A phenylalanine sits on a helix at the heart of this site, with acidic side chains on one side and hydrophobic ones on the other. It belongs to a glutaredoxin/thioredoxin-like protein from the Parcubacteria group.

Target sequence: MKKITLDVLTTPGCIHCDEFLDFWQLIAGEWPNVTMREISIITIEGQVLARKHQMFAAPSIIVNDEVFASGGFNTVKFVEKIRELSI

Starting nanobody: QVQLQESGGGLVQAGGSLRLSCTTSGLEGPPNVASWFRQAPGEEREFVGAIFSRYGSTDYADSVKGRFTISRDNAKNTFYLQMNSLKTEDTAVYYCAALARDRQSPSIGQPYWGQGTQVTVSS

Structure prediction before any mutation:
């Protein structure tokens, strides 16, 4: 399977961030090709990512350096994206 | 010794209803996420829906929104999938899954899966 980077940009107290991270943890064992990083916006790297992708809503879900979703997520579309990129 | 066990699968006519149950044992508290997936023959496993324990929010696949409802009964260590207005396209093996802590090793949540229950919707 092709390697995939998954960067999740979060803010403190973000409900949908917690939900995405929990969902990812539930399914991550099926996707050993995916390397996930949680990056808080309060860090230097988080600020750089927010500017690079013009992201102002959490969670910001970035797959292979391309914004997949911001402010929320669709679980079905996320899994379809990972499956498509893993081929 | 965590176990998730699905029940309630079977044969139902299109337009009918069915309720699946996932009974859990060996958990330290309720799951962080309780979820249903399904897999039809020759297809990949598909997300059906989830209930997130922390805030009580739910998420559903577009193909089942308005027809399926996930609920839970923490006193019975069980979560449910209520399936209404069933279509032949809903025919699949349904799996429950949970992100939860093992009572014997409760420090870290881990994913657990059931063995699956067959749902067949006939026309």
């Amino acid at each position: 399977m092709k390697k995939i980077t998954l960067d999740v940009l979060t803010t403190p107290g973000c409900i949908h961030c917690d939900e995405f991270l929990d969902f990812w943890q539930l399914i991550a064992g099926e996707w050993p090709n995916v390397t996930m990083r949680e990056i808080s916006i309060i860090t230097i790297e988080g600020q750089v990512l927010a500017r690079k992708h013009q992201m102002f809503a959490a969670p910001s879900i970035i797959v292979n350096d391309e914004v997949f979703a911001s402010g929320g997520f669709n679980t079905v579309k996320f899994v379809e994206k990972i499956r498509e990129l893993s081929i | 010794q965590v176990q998730l066990q699905e029940s309630g699968g079977g044969l139902v006519q299109a337009g009918g209803s069915l309720r699946l149950s996932c009974t859990t044992s060996g958990l330290e508290g309720p799951p962080n996420v309780a979820s249903w997936f399904r897999q039809a023959p020759g297809e990949e496993r598909e997300f059906v829906g989830a209930i997130f324990s922390r805030y009580g929010s739910t998420d559903y696949a577009d193909s089942v929104k308005g027809r399926f409802t996930i609920s839970r009964d923490n006193a019975k260590n069980t979560f449910y999938l209520q399936m209404n207005s069933l279509k032949t396209e809903d025919t699949a093996v349904y799996y429950c899954a949970a992100l939860a802590r093992d009572r014997q090793s409760p420090s870290i949540g881990q994913p657990y899966w059931g063995q699956g229950t067959q749902v067949t919707v006939s026309s």

That phenylalanine is target F23. Numbering runs sequentially along each chain, not by an antibody scheme. All structures and binding changes here are computed predictions, not observations. Each candidate is built from the best design so far, the reference, and compared with it.

## Candidate 1: CDR2 and CDR3

What is the expected outcome of R54K, Y55R, S57A and P111L together?

Result: Binding is likely impaired. Binder K54 loses the arginine's salt bridge to target D18, and A57 loses a hydrogen bond to target E19. Binder R55 trades a hydrogen bond to D18 for a salt bridge to E19, while L111 still meets target L26. The polar losses may outweigh the gain, but no mutation is isolated.

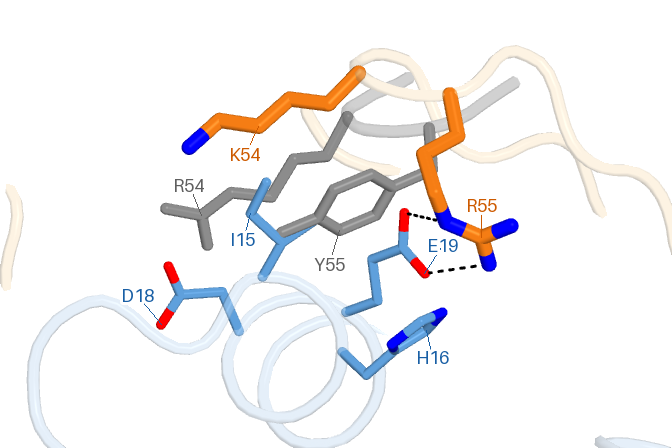
Y55R and R54K near target I15, D18 and E19, old binder overlaid on the new pose, with old side chains gray, new ones orange and target residues blue. Throughout, dashed lines are the polar contacts of just the one model drawn; the text goes by what most predictions agree on, which may be fewer bonds.

## Candidate 2: Position 33

In which direction does V33A push binding?

Result: Downward, the model predicts. In CDR1, valine rests against target D22. Alanine may be too short to fill that space, and the complex cannot be placed reliably.

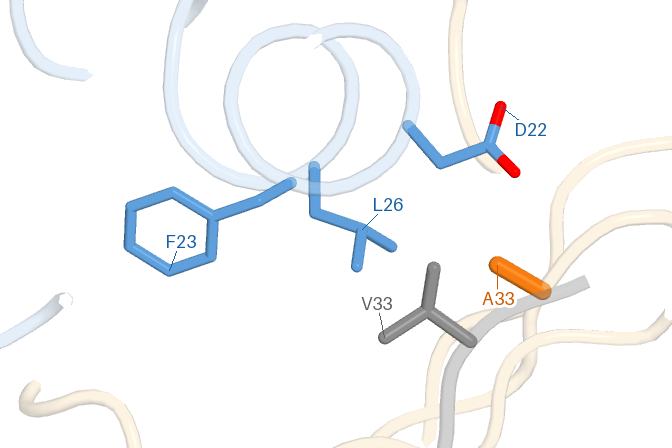
V33A beside target D22, F23 and L26.

## Candidate 3: Position 111

How does P111M affect affinity?

Result: Predicted affinity falls sharply. The CDR3 proline lies against target L26, whereas methionine yields no dependable pose. Both are nonpolar, so proline's compact, rigid ring may be what matters.

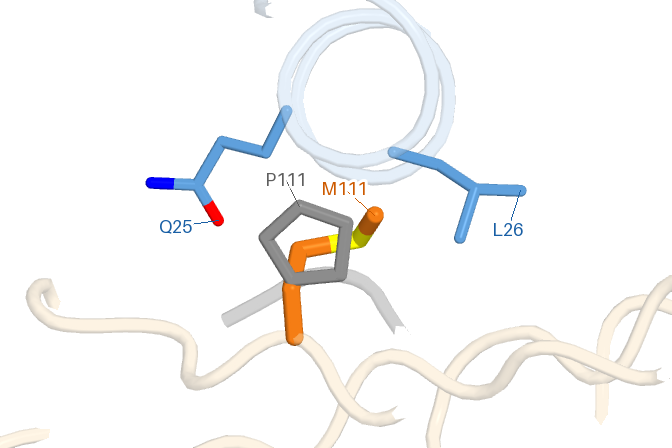
P111M beside target Q25 and L26.

## Candidate 4: Position 32

Does N32S loosen or tighten the binder's hold?

Result: The modelled hold becomes firmer, and N32S is kept. The CDR1 asparagine only grazes target D22, while the shorter serine hydrogen-bonds to it, a plausible source of the gain. Binder V33, F47 and F52 add packing against target F23, V79 and F73 respectively, though binder R54 and S57 lose their polar links to target D18 and E19.

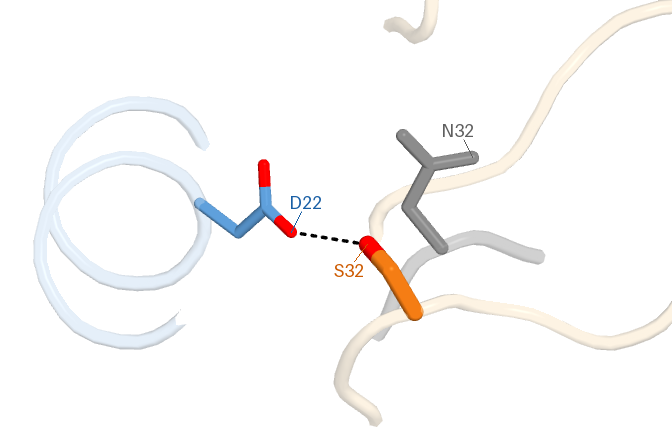
N32S beside target D22.

## Candidate 5: Position 52

How is F52L expected to compare with the reference?

Result: Binding is likely weaker. The CDR2 phenylalanine spans target E19, F23, F73 and T75, but leucine retains only F73. A broad ring seems to bridge helix and loop better.

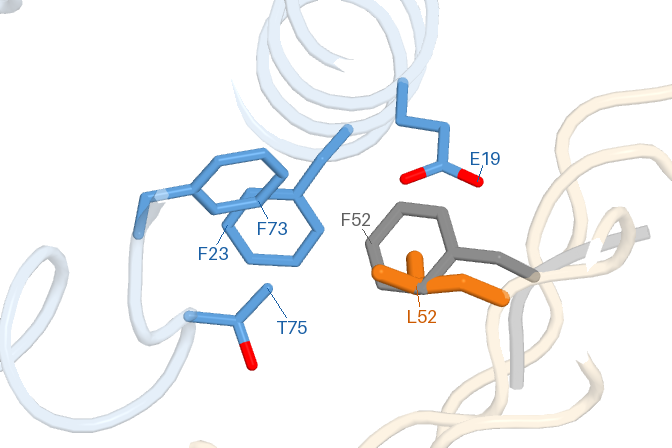
F52L among target E19, F23, F73 and T75.

## Candidate 6: Position 98

Which way does A98Y move binding?

Result: Steeply downward, in the prediction. This CDR3 alanine just brushes target L26, and tyrosine leaves the pose uncertain. There may be no room for a large ring.

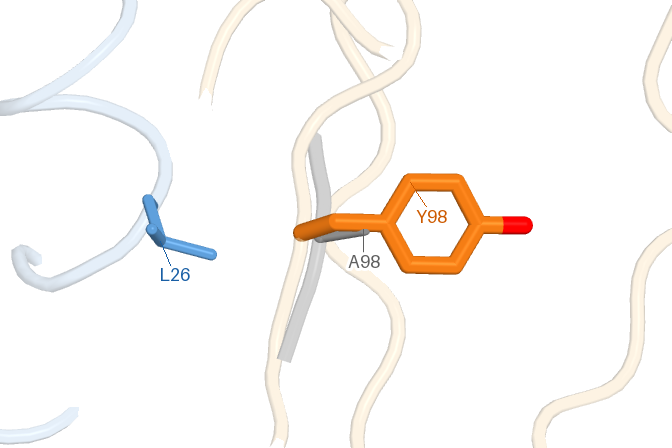
A98Y near target L26.

## Candidate 7: Position 110

What does Q110S do to affinity?

Result: No discernible effect is predicted, and the reference stays. Both side chains merely skim target Q25 from CDR3, so little seems to be at stake.

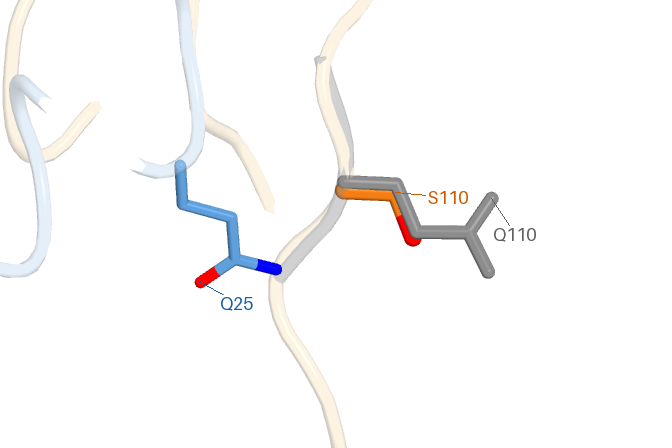
Q110S near target Q25.

## Candidate 8: CDR1 and CDR3

Do S32D, L99T, G109S and P111G loosen or tighten the hold?

Result: The predicted hold is greatly reduced. In the reference, these positions engage target D22, Q25 and L26; the candidate has no trustworthy pose. Aspartate might repel D22 and glycine might slacken CDR3, but the effects cannot be separated.

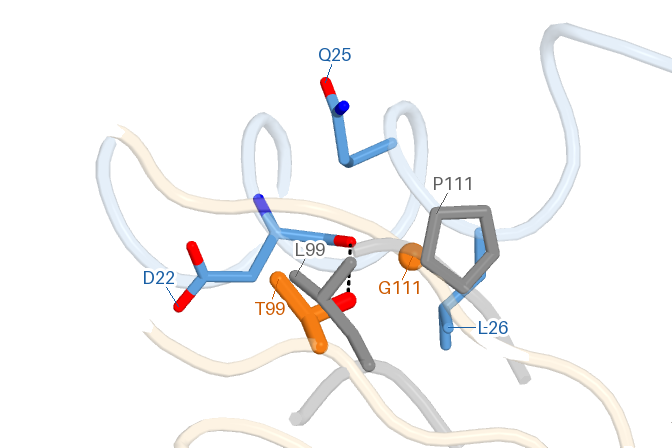
L99T and P111G beside target D22, Q25 and L26.

## Candidate 9: Position 111

What outcome is expected from P111E?

Result: Binding is likely impaired. Like proline, glutamate contacts target L26, but a charge is presumably a poorer partner for leucine. Elsewhere, binder R101 gains a salt bridge to target D22, while binder D62 loses one to target K77.

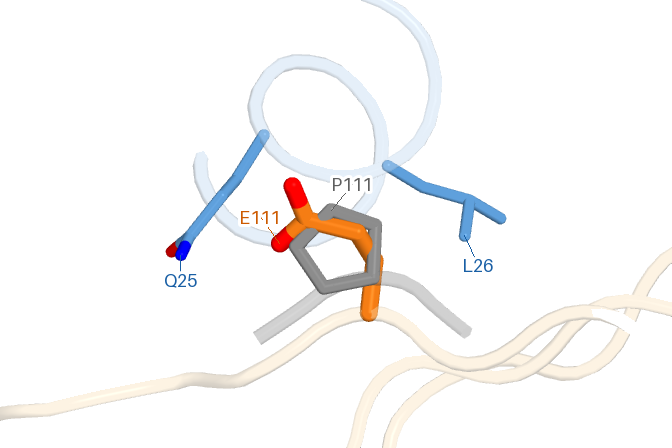
P111E beside target Q25 and L26.

## Candidate 10: Position 33

In which direction does V33R push binding?

Result: Far downward, as modelled. The reference valine nestles among target D22, F23 and L26. Arginine gives no reliable pose, suggesting that it fits this spot poorly despite the nearby acid.

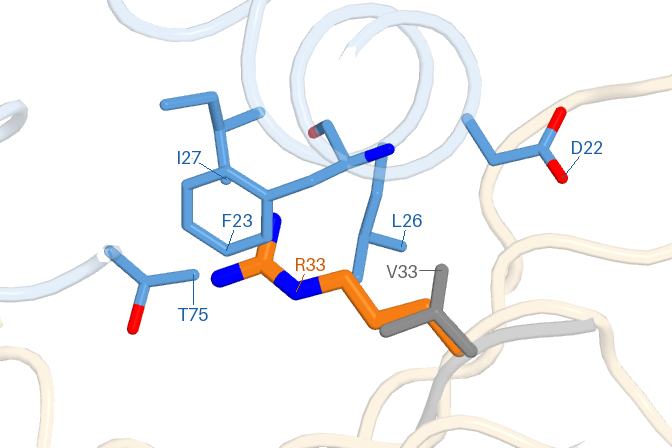
V33R overlaid on the reference pose, near target D22, F23 and L26.

## Candidate 11: Across the CDRs

How do S35Y, A50I, D59T and P111W affect affinity?

Result: Computed affinity drops greatly, and the pose is unresolved. Binder S35 and A50 lightly touch target F23, binder D59 hydrogen-bonds to target T75, and binder P111 meets target L26. Added bulk may crowd the helix, though no single mutation can be blamed.

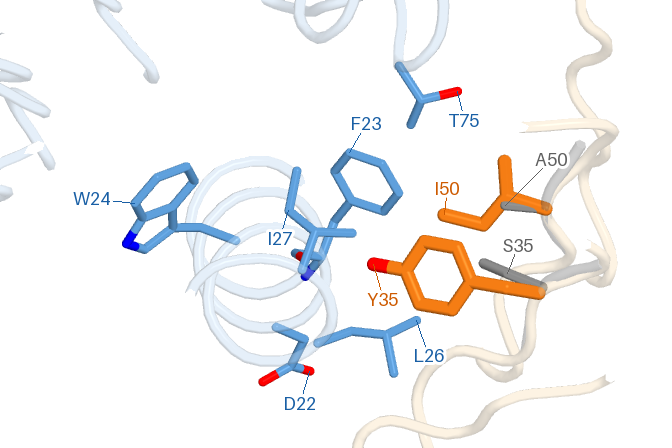
S35Y and A50I overlaid on the reference pose, near target F23, L26, I27 and T75.

## Candidate 12: Position 33

Does V33T loosen or tighten the hold?

Result: The modelled hold is much weaker. Threonine resembles valine in shape, yet the fit against target D22, F23 and L26 gives way to an uncertain pose. Alongside alanine and arginine, this suggests that both valine's size and its nonpolar character count.

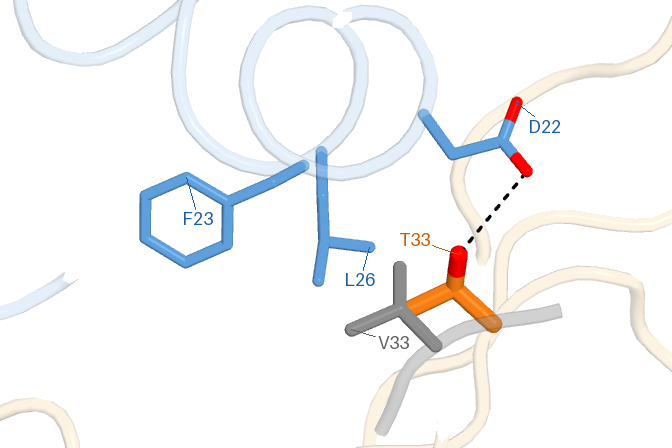
V33T beside target D22, F23 and L26.

## Candidate 13: Position 57

How is S57R expected to compare with the reference?

Result: Binding is likely improved, and S57R is carried forward. The CDR2 serine has no lasting contact in the reference. Arginine forms a salt bridge with target E19, lies against target F73 and hydrogen-bonds to its backbone. Its reach and charge seem to outweigh some lost packing at binder V33 and F47.

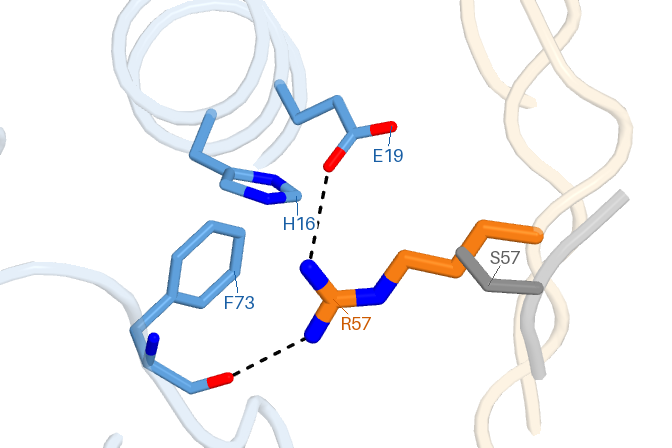
S57R near target H16, E19 and F73.

## Candidate 14: Across the CDRs

Which way do E28A, Y55D, Q104E and G109S move binding?

Result: Upward, in the prediction, and all four join the reference. Binder S109 restores a backbone hydrogen bond to target Q25 that G109 has by now lost. Binder D55 gives up the tyrosine's contact with target I15 and sits near the like-charged E19, normally a liability. However, neighboring binder R54 gains packing against target D18 and a salt bridge to D22. Binder positions 28 and 104 make no stable contact before or after. The credit belongs to the set.

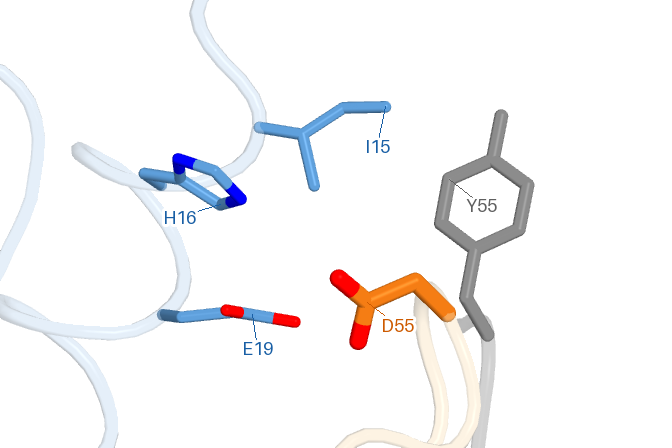
Y55D near target I15, H16 and E19.

## Candidate 15: Position 57

What does R57F do to affinity?

Result: Predicted affinity decreases. Phenylalanine hardly reaches target E19 and loses arginine's contacts with target F73. Bulk alone apparently cannot replace a charged hydrogen-bond donor.

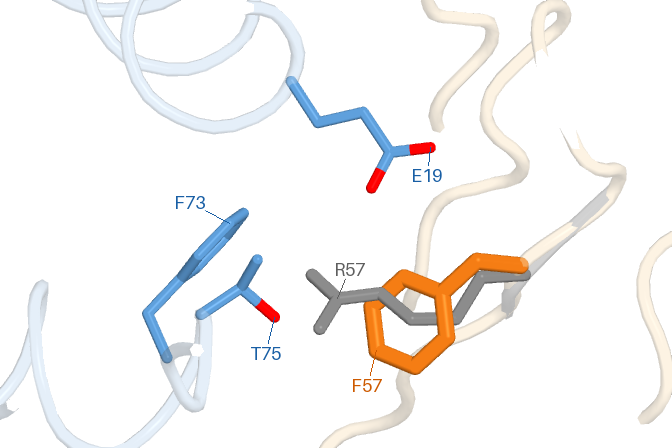
R57F near target E19, F73 and T75.

## Candidate 16: Position 100

Does A100G loosen or tighten the hold?

Result: Neither; the predicted hold is about the same, and alanine stays. Neither CDR3 residue keeps contact with the target, which may explain why the methyl group matters little.

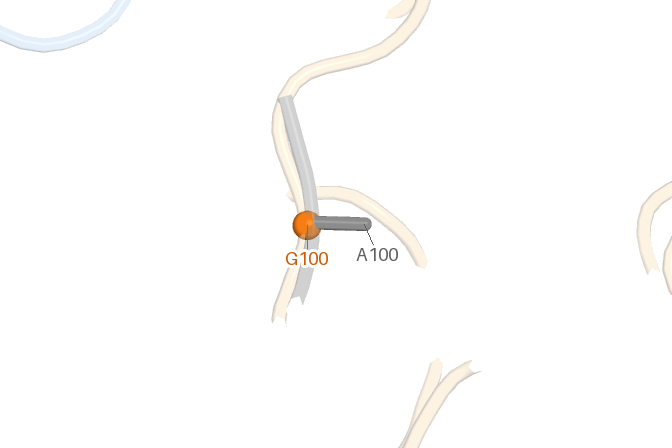
A100G, with no target residue close enough to draw.

## Candidate 17: CDR2 and CDR3

What is the expected outcome of F52Y, R54Q, R57K and Q110N?

Result: Binding is likely much impaired, with no dependable pose. Glutamine removes the charge that binder R54 offers target D18 and D22. Tyrosine and lysine may also disturb the fit around target E19 and F73, while binder Q110 has little contact to lose. Individual contributions remain unknown.

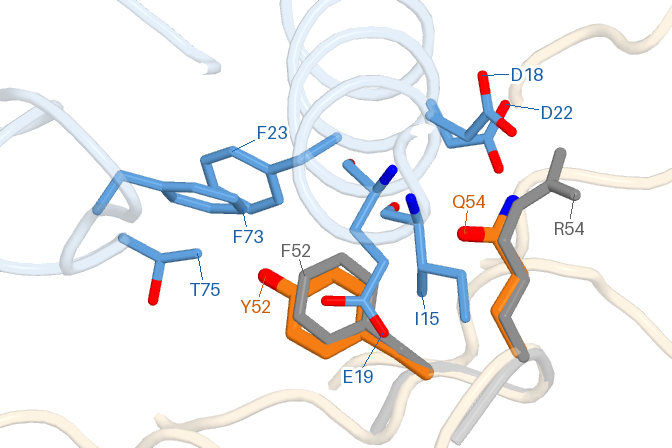
F52Y and R54Q overlaid on the reference pose, near target D18, E19, D22, F23 and F73.

## What this target wants

The best design is candidate 14, which carries E28A, N32S, Y55D, S57R, Q104E and G109S. It is predicted to bind far better than the start, with a confidently modelled interface.

Final sequence: QVQLQESGGGLVQAGGSLRLSCTTSGLAGPPSVASWFRQAPGEEREFVGAIFSRDGRTDYADSVKGRFTISRDNAKNTFYLQMNSLKTEDTAVYYCAALARDRESPSISQPYWGQGTQVTVSS

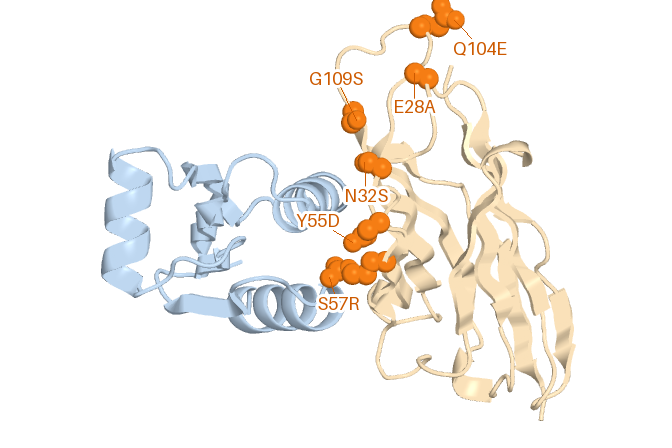
The final complex, with the target pale blue, the binder pale orange and side chains that differ from the start as orange spheres.

The predictions favor a close-fitting nonpolar center: binder V33, L99 and P111 against target L26, and aromatic F47 and F52 over target F23 and T75. Single mutations support valine at 33, phenylalanine at 52 and proline at 111; the case for F47 and L99 rests mainly on contacts.

Around that center, they favor positive charges and hydrogen-bond donors facing the target's acids. Binder R54 pairs with target D18 and D22, and binder R57 with target E19. A small serine is preferred at binder position 32, although its hydrogen bond to D22 is not among the final design's main contacts. Binder D59 and S109 hydrogen-bond to target T75 and Q25, and framework E44 and R45 pair with target R83 and E30.

They disfavor shrinking binder V33 or making it polar, replacing the rings of F52 or P111, swapping R57 for a nonpolar ring, and adding bulk at A98.